A tryptophan in a loop stands beside a helical surface rich in leucine, alanine and glycine. This is the binding site on the target, a TrmH family RNA methyltransferase from an Armatimonadota bacterium. All structures and outcomes here are computed, and none is measured.

Target: MREVSAAAWAATARFPIYGVAVHVRSLYNVGALFRASDAARLSHLYLTGGCGHPARERARIDKTALGSVDSLPWTYAPDPLPVLAGLQRAGITVAALELSPGSRPLGEVTRSDFPLALVVGHETDGVPPAVMAACDLVLSIPTWGRKPSLNVALAYGLGVLTLAGLWAAAPSEKEL

Starting binder: DEVLFKGRMRFRLRNEEGSLVVDVTIKIVRKDGRLVPEISISIDFDLLADDYDVTELTIERLN

The two are predicted to dock like this:
């Protein structure tokens, strides 16, 4: 027996979407990043800049990750900058998820923006300035009156699920 | 307008003052030949405190 939507979605090939977390302190939030990444069928999650480490903190991370640490490809790297540079050399657009002037609404992402890596940062401090400066663009969640800070796991989940939906929608259309 | 993708996320958030549940629905809709995301959130973002941790998360595709 299998769940109808979850089983079919879990069998989907992973999308050309990547996650990069920079200094996400909360082990529950790290687990949520795993769960959201896996559920959105991301290709890889990078934990950088002092995030909680799954090898050392597995039990707490698993409370929200729900098995996704074992199924989702992931890497731990102390320094985010080499990770971003490597993604860029591989032809992957690196986008920070922040609320800032000049940010591009998430809804304006199109197929030509993929492959795409979404960068999120510290729970209260956001994406560090040096990391922000290394990103190719900045994306924002299209919410009215959004305050300057949003829970990082909530923002990430919104971002990756929206990107996955945008990527997935076109192939379904062609198959009909 | 045609709904091509519908996903839902449910978050349980916790801080020192308590916990709350946030439901998020994301739809990708075709409008005039373009793919348009529509986001519905069960609570006003402007009311969320900064210091919440996610303690539970569920995600499912609805279509």
């Amino acid at each position: 027996m299998r769940e109808v939507s979850a089983a079919a979605w879990a069998a989907t090939a992973r999308f050309p979407i990547y996650g990069v977390a920079v200094h996400v302190r909360s082990l529950y939030n790290v687990g949520a990043l795993f769960r959201a990444s896996d559920a959105a069928r991301l290709s890889h999650l990078y934990l950088t800049g002092g995030c909680g480490h799954p090898a050392r903190e597995r039990a707490r991370i698993d409370k929200t990750a729900l098995g996704s640490v074992d199924s989702l490809p992931w890497t731990y790297a102390p320094d985010p900058l080499p990770v971003l540079a490597g993604l860029q050399r591989a032809g992957i657009t690196v986008a920070a998820l922040e609320l800032s002037p000049g940010s591009r609404p998430l809804g304006e992402v199109t197929r030509s923006d993929f492959p795409l890596a979404l960068v999120v940062g510290h729970e209260t401090d956001g994406v560090p300035p040096a990391v922000m400066a290394a990103c190719d663009l900045v994306l924002s969640i299209p919410t009215w009156g959004r305050k300057p800070s949003l829970n990082v796991a909530l923002a990430y989940g919104l971002g990756v699920l929206t990107l996955a939906g945008l990527w997935a929608a076109a192939p379904s259309e062609k198959e009909l | 307008d045609e709904v091509l993708f519908k996903g839902r996320m449910r978050f349980r958030l916790r801080n020192e003052e308590g916990s709350l549940v946030v439901d998020v629905t994301i739809k990708i809709v075709r409008k005039d030949g373009r793919l348009v995301p529509e986001i519905s959130i069960s609570i006003d973002f402007d009311l969320l405190a900064d210091d919440y941790d996610v303690t539970e998360l569920t995600i499912e595709r609805l279509n």

The binder has 63 residues, with four strands and a helix. Substitutions always refer to the binder, and the residues they contact belong to the target.

On strand 4, T58 has no lasting contact, while R61 lies against target W9. What do T58S and R61P do?

Prediction: The pair is predicted to be neutral, and the starting design stays. P61 meets target A6 instead, which suggests that arginine is dispensable here.

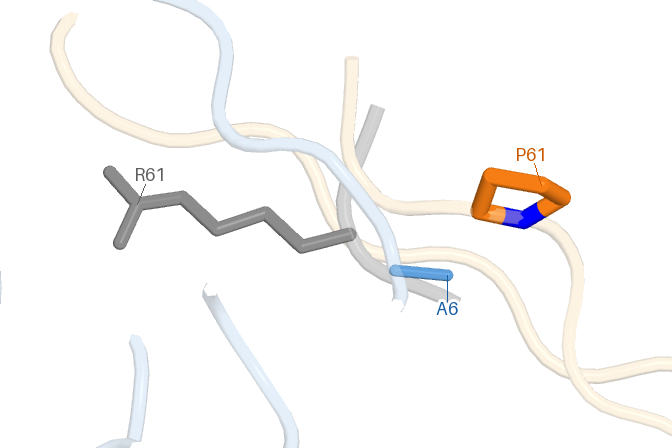
R61P beside target A6, with old side chains gray, new ones orange and target residues blue. Throughout, dashed lines are the polar contacts of just the one model drawn; the text goes by what most predictions agree on, which may be fewer bonds.

The backbones of Y52 and V54 hydrogen-bond to target N151 and N29, and V54 rests on A32 and A153. How do Y52K and V54L fare?

Prediction: The variant ranks far worse. The binder moves, and both positions lose their contacts. Leucine may be too bulky against the alanines, though the lysine could also be responsible.

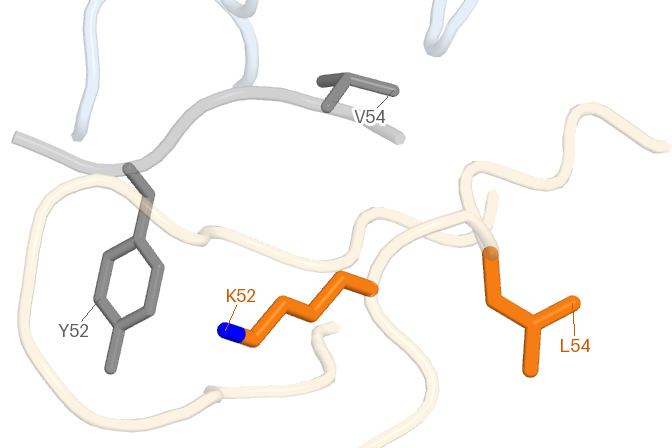
V54L and Y52K, with the old binder overlaid on the new pose.

F11, on strand 1, contacts target L154, and E56 grazes T64. What follows from F11Y and E56G?

Prediction: The effect is strongly negative, with no reliable binding pose. A hydroxyl may suit the leucine surface poorly, or glycine may loosen strand 4.

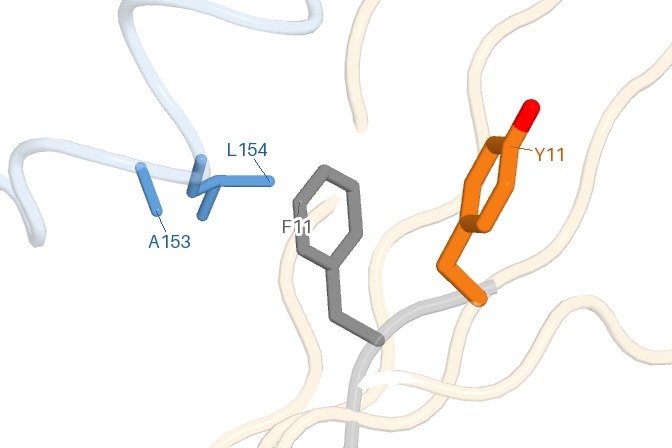
F11Y near target A153 and L154, overlaid on the earlier pose.

I28, on strand 2, covers target G165, L166 and A169, while L47 in the helix has no regular partner. What about I28P with L47F?

Prediction: This variant ranks much worse and cannot be placed with confidence. Proline lacks the backbone NH used in strand pairing, making it the likelier cause.

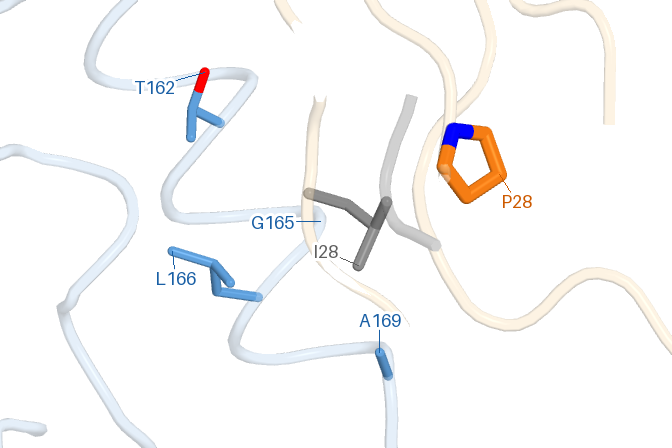
I28P with target T162, G165, L166 and A169.

I26, on strand 2, touches target L158, L161 and T162, and D53 hydrogen-bonds to target S26. How do I26V and D53S compare?

Prediction: The pair is expected to enhance affinity and becomes the best design so far. V26 keeps L161 and T162, while S53 trades the hydrogen bond for contact with Y28. These contacts do not readily explain the gain.

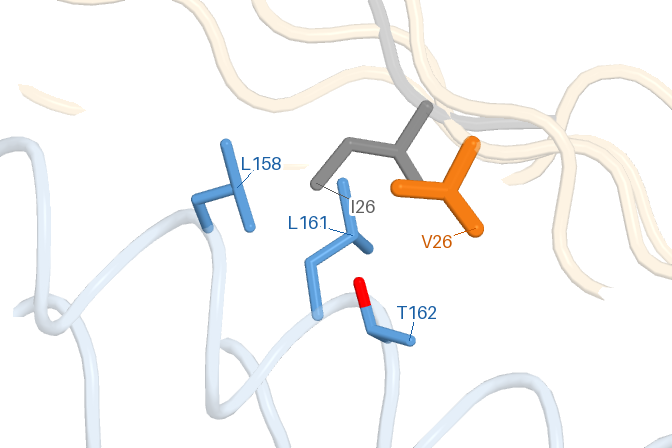
I26V with target L158, L161 and T162.

S53 now lies on target Y28, and L57 touches R35 and A36, with a backbone hydrogen bond to R35. What do S53E and L57V do?

Prediction: The ranking is essentially unchanged, so neither is kept. E53 still meets Y28, and V57 retains the bond and adds A32. Preserving these contacts may be enough.

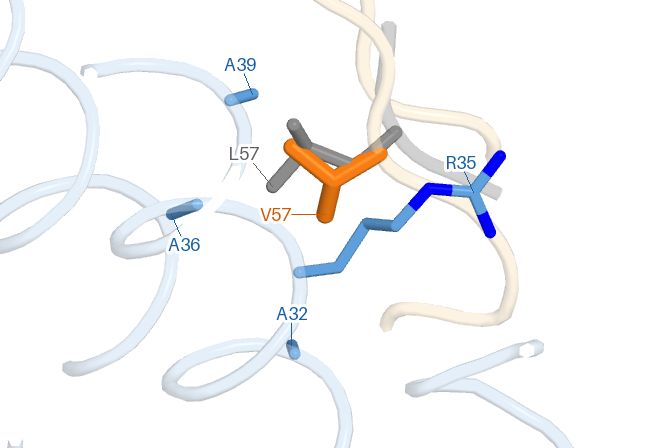
L57V with target A32, R35, A36 and A39.

On strand 1, L4 touches target A169, and F5 spans W9, L161 and G165. What is the effect of L4V and F5V?

Prediction: The substitutions are predicted to be deleterious. Binder V4 keeps A169, but V5 reaches only A168 and A169. Valine is probably too short to replace a ring lying over the space that glycine leaves open.

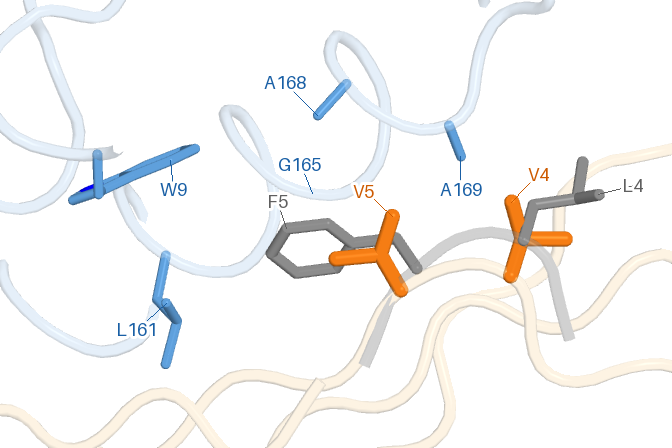
F5V and L4V with target W9, L161, G165, A168 and A169.

I41, on strand 3, contacts target L158, while A49 in the helix has no persistent contact. How do I41F and A49S fare?

Prediction: The variant ranks better, and both are carried forward. F41 only brushes L158, S49 lightly meets K147, and binder M9 exchanges L161 for L158. Such light new contacts leave the cause unclear.

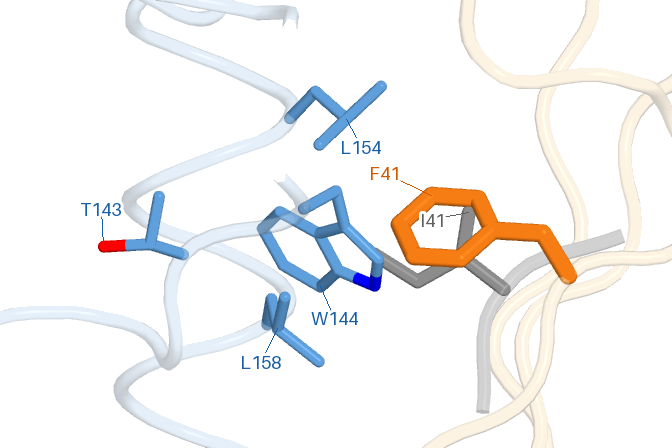
I41F with target T143, W144, L154 and L158.

L57 touches target A36 and bonds to R35 through its backbone, and T58 skims R35. What happens with L57V and T58S together?

Prediction: The effect is negative. V57 contacts A32 and R35 without the hydrogen bond, and binder I39 and I59 lose P142 and A36. Each substitution appeared earlier in a neutral pair, so the cost seems to depend on context.

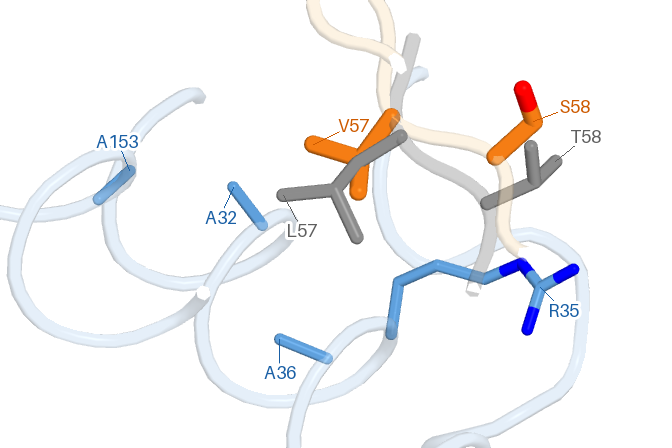
L57V and T58S with target A32, R35, A36 and A153.

M9 lies over target G157 and L158, R10 has no settled partner, and the L48 backbone bonds to K147. What do M9I, R10N and L48F do?

Prediction: They are expected to reduce affinity sharply, and no dependable pose emerges. Branched isoleucine may fit over G157 less well than flexible methionine, but any of the three could be responsible.

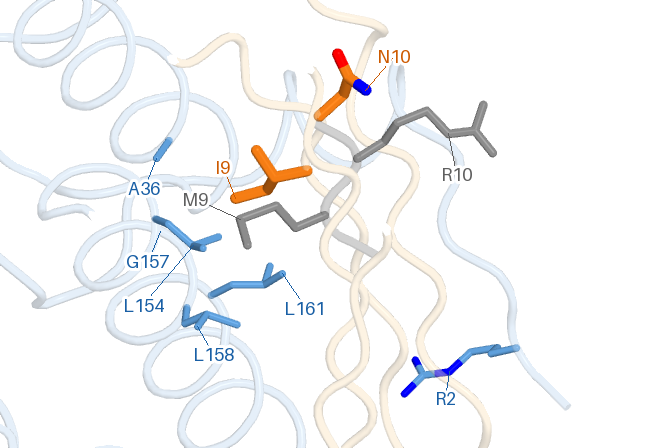
M9I and R10N with target A36, L154, G157, L158 and L161.

P37, on strand 3, sits against target G107 and T162, while R30 and S49 graze P171 and K147. What about R30T, P37R and S49V?

Prediction: The variant ranks far worse, and its placement is uncertain. A long, charged arginine plausibly crowds the spot that compact proline fills.

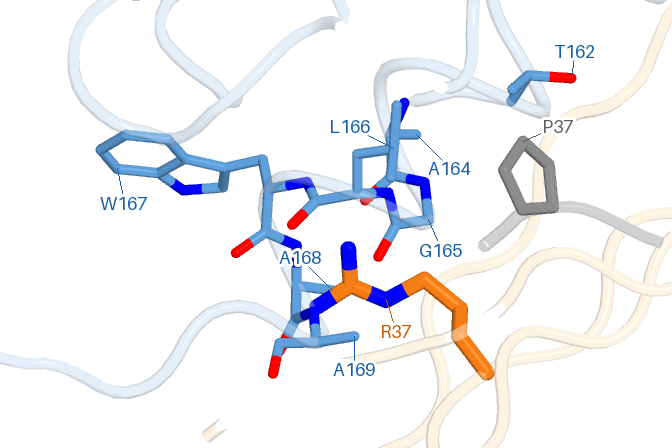
P37R near target T162, G165 and L166, overlaid on the earlier pose.

F45, in the helix, contacts target W144 and L150, and P37 still rests on G107 and T162. How do P37T and F45Y fare?

Prediction: The pair is predicted to be highly deleterious, with no trustworthy pose. Each brings a hydroxyl into a largely nonpolar contact, which may be costly at either site.

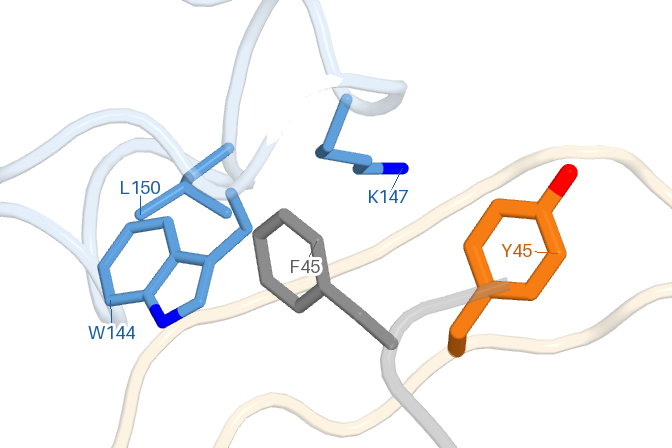
F45Y near target W144, K147 and L150, overlaid on the earlier pose.

R10 makes no sustained contact, and D50 brushes target K147 and S149. What follows from R10W and D50E?

Prediction: The variant ranks worse. W10 finds no partner, and E50 skims P148 and S149. Binder L57 loses its bond to R35 and I59 loses L161, so the cost may be indirect.

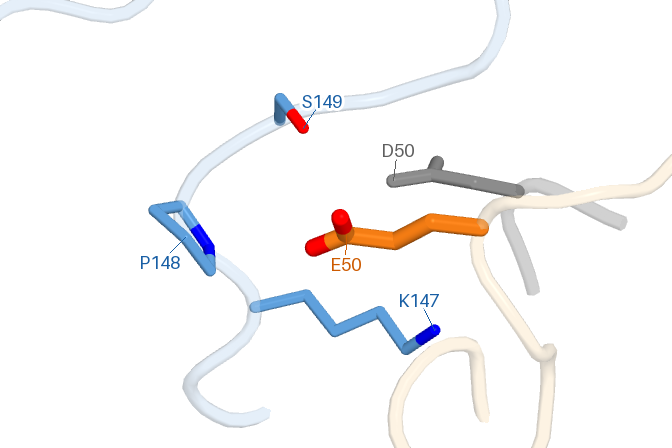
D50E with target K147, P148 and S149.

I28 covers target G165, L166 and A169, and S49 just reaches K147. What do I28L and S49Y do?

Prediction: The effect is strongly negative. Y49 still grazes K147, but L28 loses contact as the binder slides, and binder V24 takes over L161 and T162 from V26. Since the proline variant also ranked far worse, isoleucine's particular shape may matter.

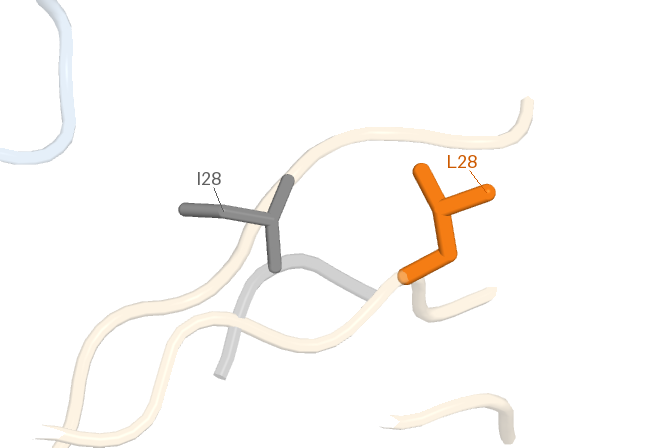
I28L, with the old binder overlaid on the new pose.

F11 touches target L154, P37 touches G107 and T162, and L57 touches A36 and bonds to R35. How do F11M, P37T and L57V compare?

Prediction: The variant ranks much worse and has no credible pose. Every replacement of P37 has ended this way, which points to the loss of proline, although that change is never tested alone.

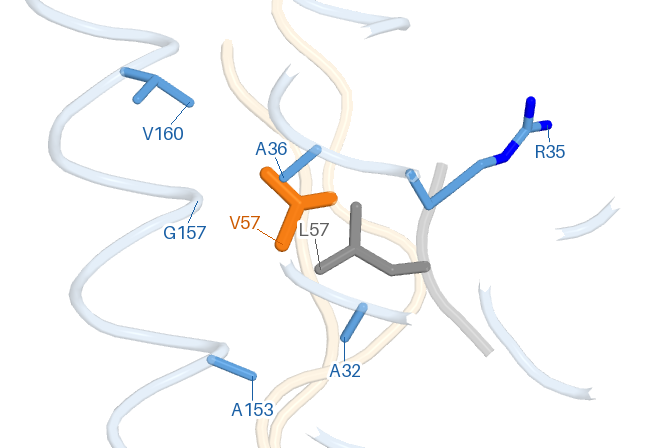
L57V near target A32, R35, A36 and A153, overlaid on the earlier pose.

F11 rests on target L154, D51 in a loop has no stable contact, and the Y52 backbone bonds to N151. What about F11M, D51Y and Y52T?

Prediction: The combination is predicted to be beneficial and is kept. M11 holds L154, T52 preserves the bond, and Y51 brushes N151. Binder F45 gains T143 and P148, and L48 gains L150, so the helix may sit more snugly. No single substitution can take the credit.

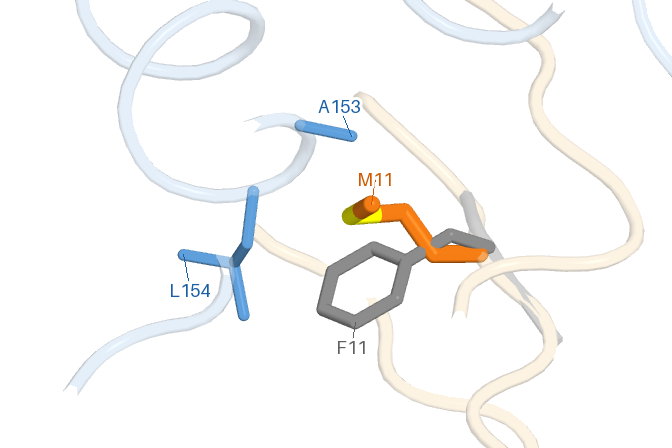
F11M with target A153 and L154.

This variant is the best overall. It carries F11M, I26V, I41F, A49S, D51Y, Y52T and D53S, has a confidently modelled interface, and ranks far better than the start.

Final binder: DEVLFKGRMRMRLRNEEGSLVVDVTVKIVRKDGRLVPEISFSIDFDLLSDYTSVTELTIERLN

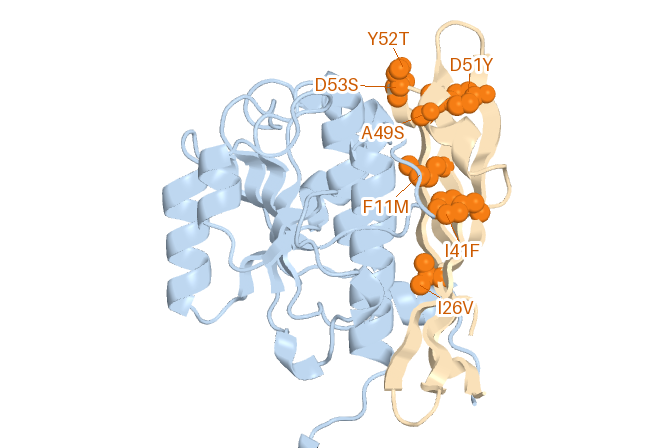
The final complex, with the target pale blue, the binder pale orange and changed side chains as orange spheres.

The predictions favor nonpolar side chains along the target helix from L154 to A169: a ring at binder position 5, methionine at 9, methionine or phenylalanine at 11, valine or isoleucine at 26, and isoleucine at 28. Proline is favored at 37, against target G107 and T162. Phenylalanines at 41 and 45 meet target W144, and binder D46 forms a modelled salt bridge with R146. On strand 4, the favored design has backbone hydrogen bonds from 52 and 57 to target N151 and R35, with compact valine at 54 against the alanines.

The predictions argue against shrinking F5, replacing I28 or P37, enlarging V54, or adding hydroxyls to the rings at 11 and 45. Each warning is an inference, because every variant changes more than one residue.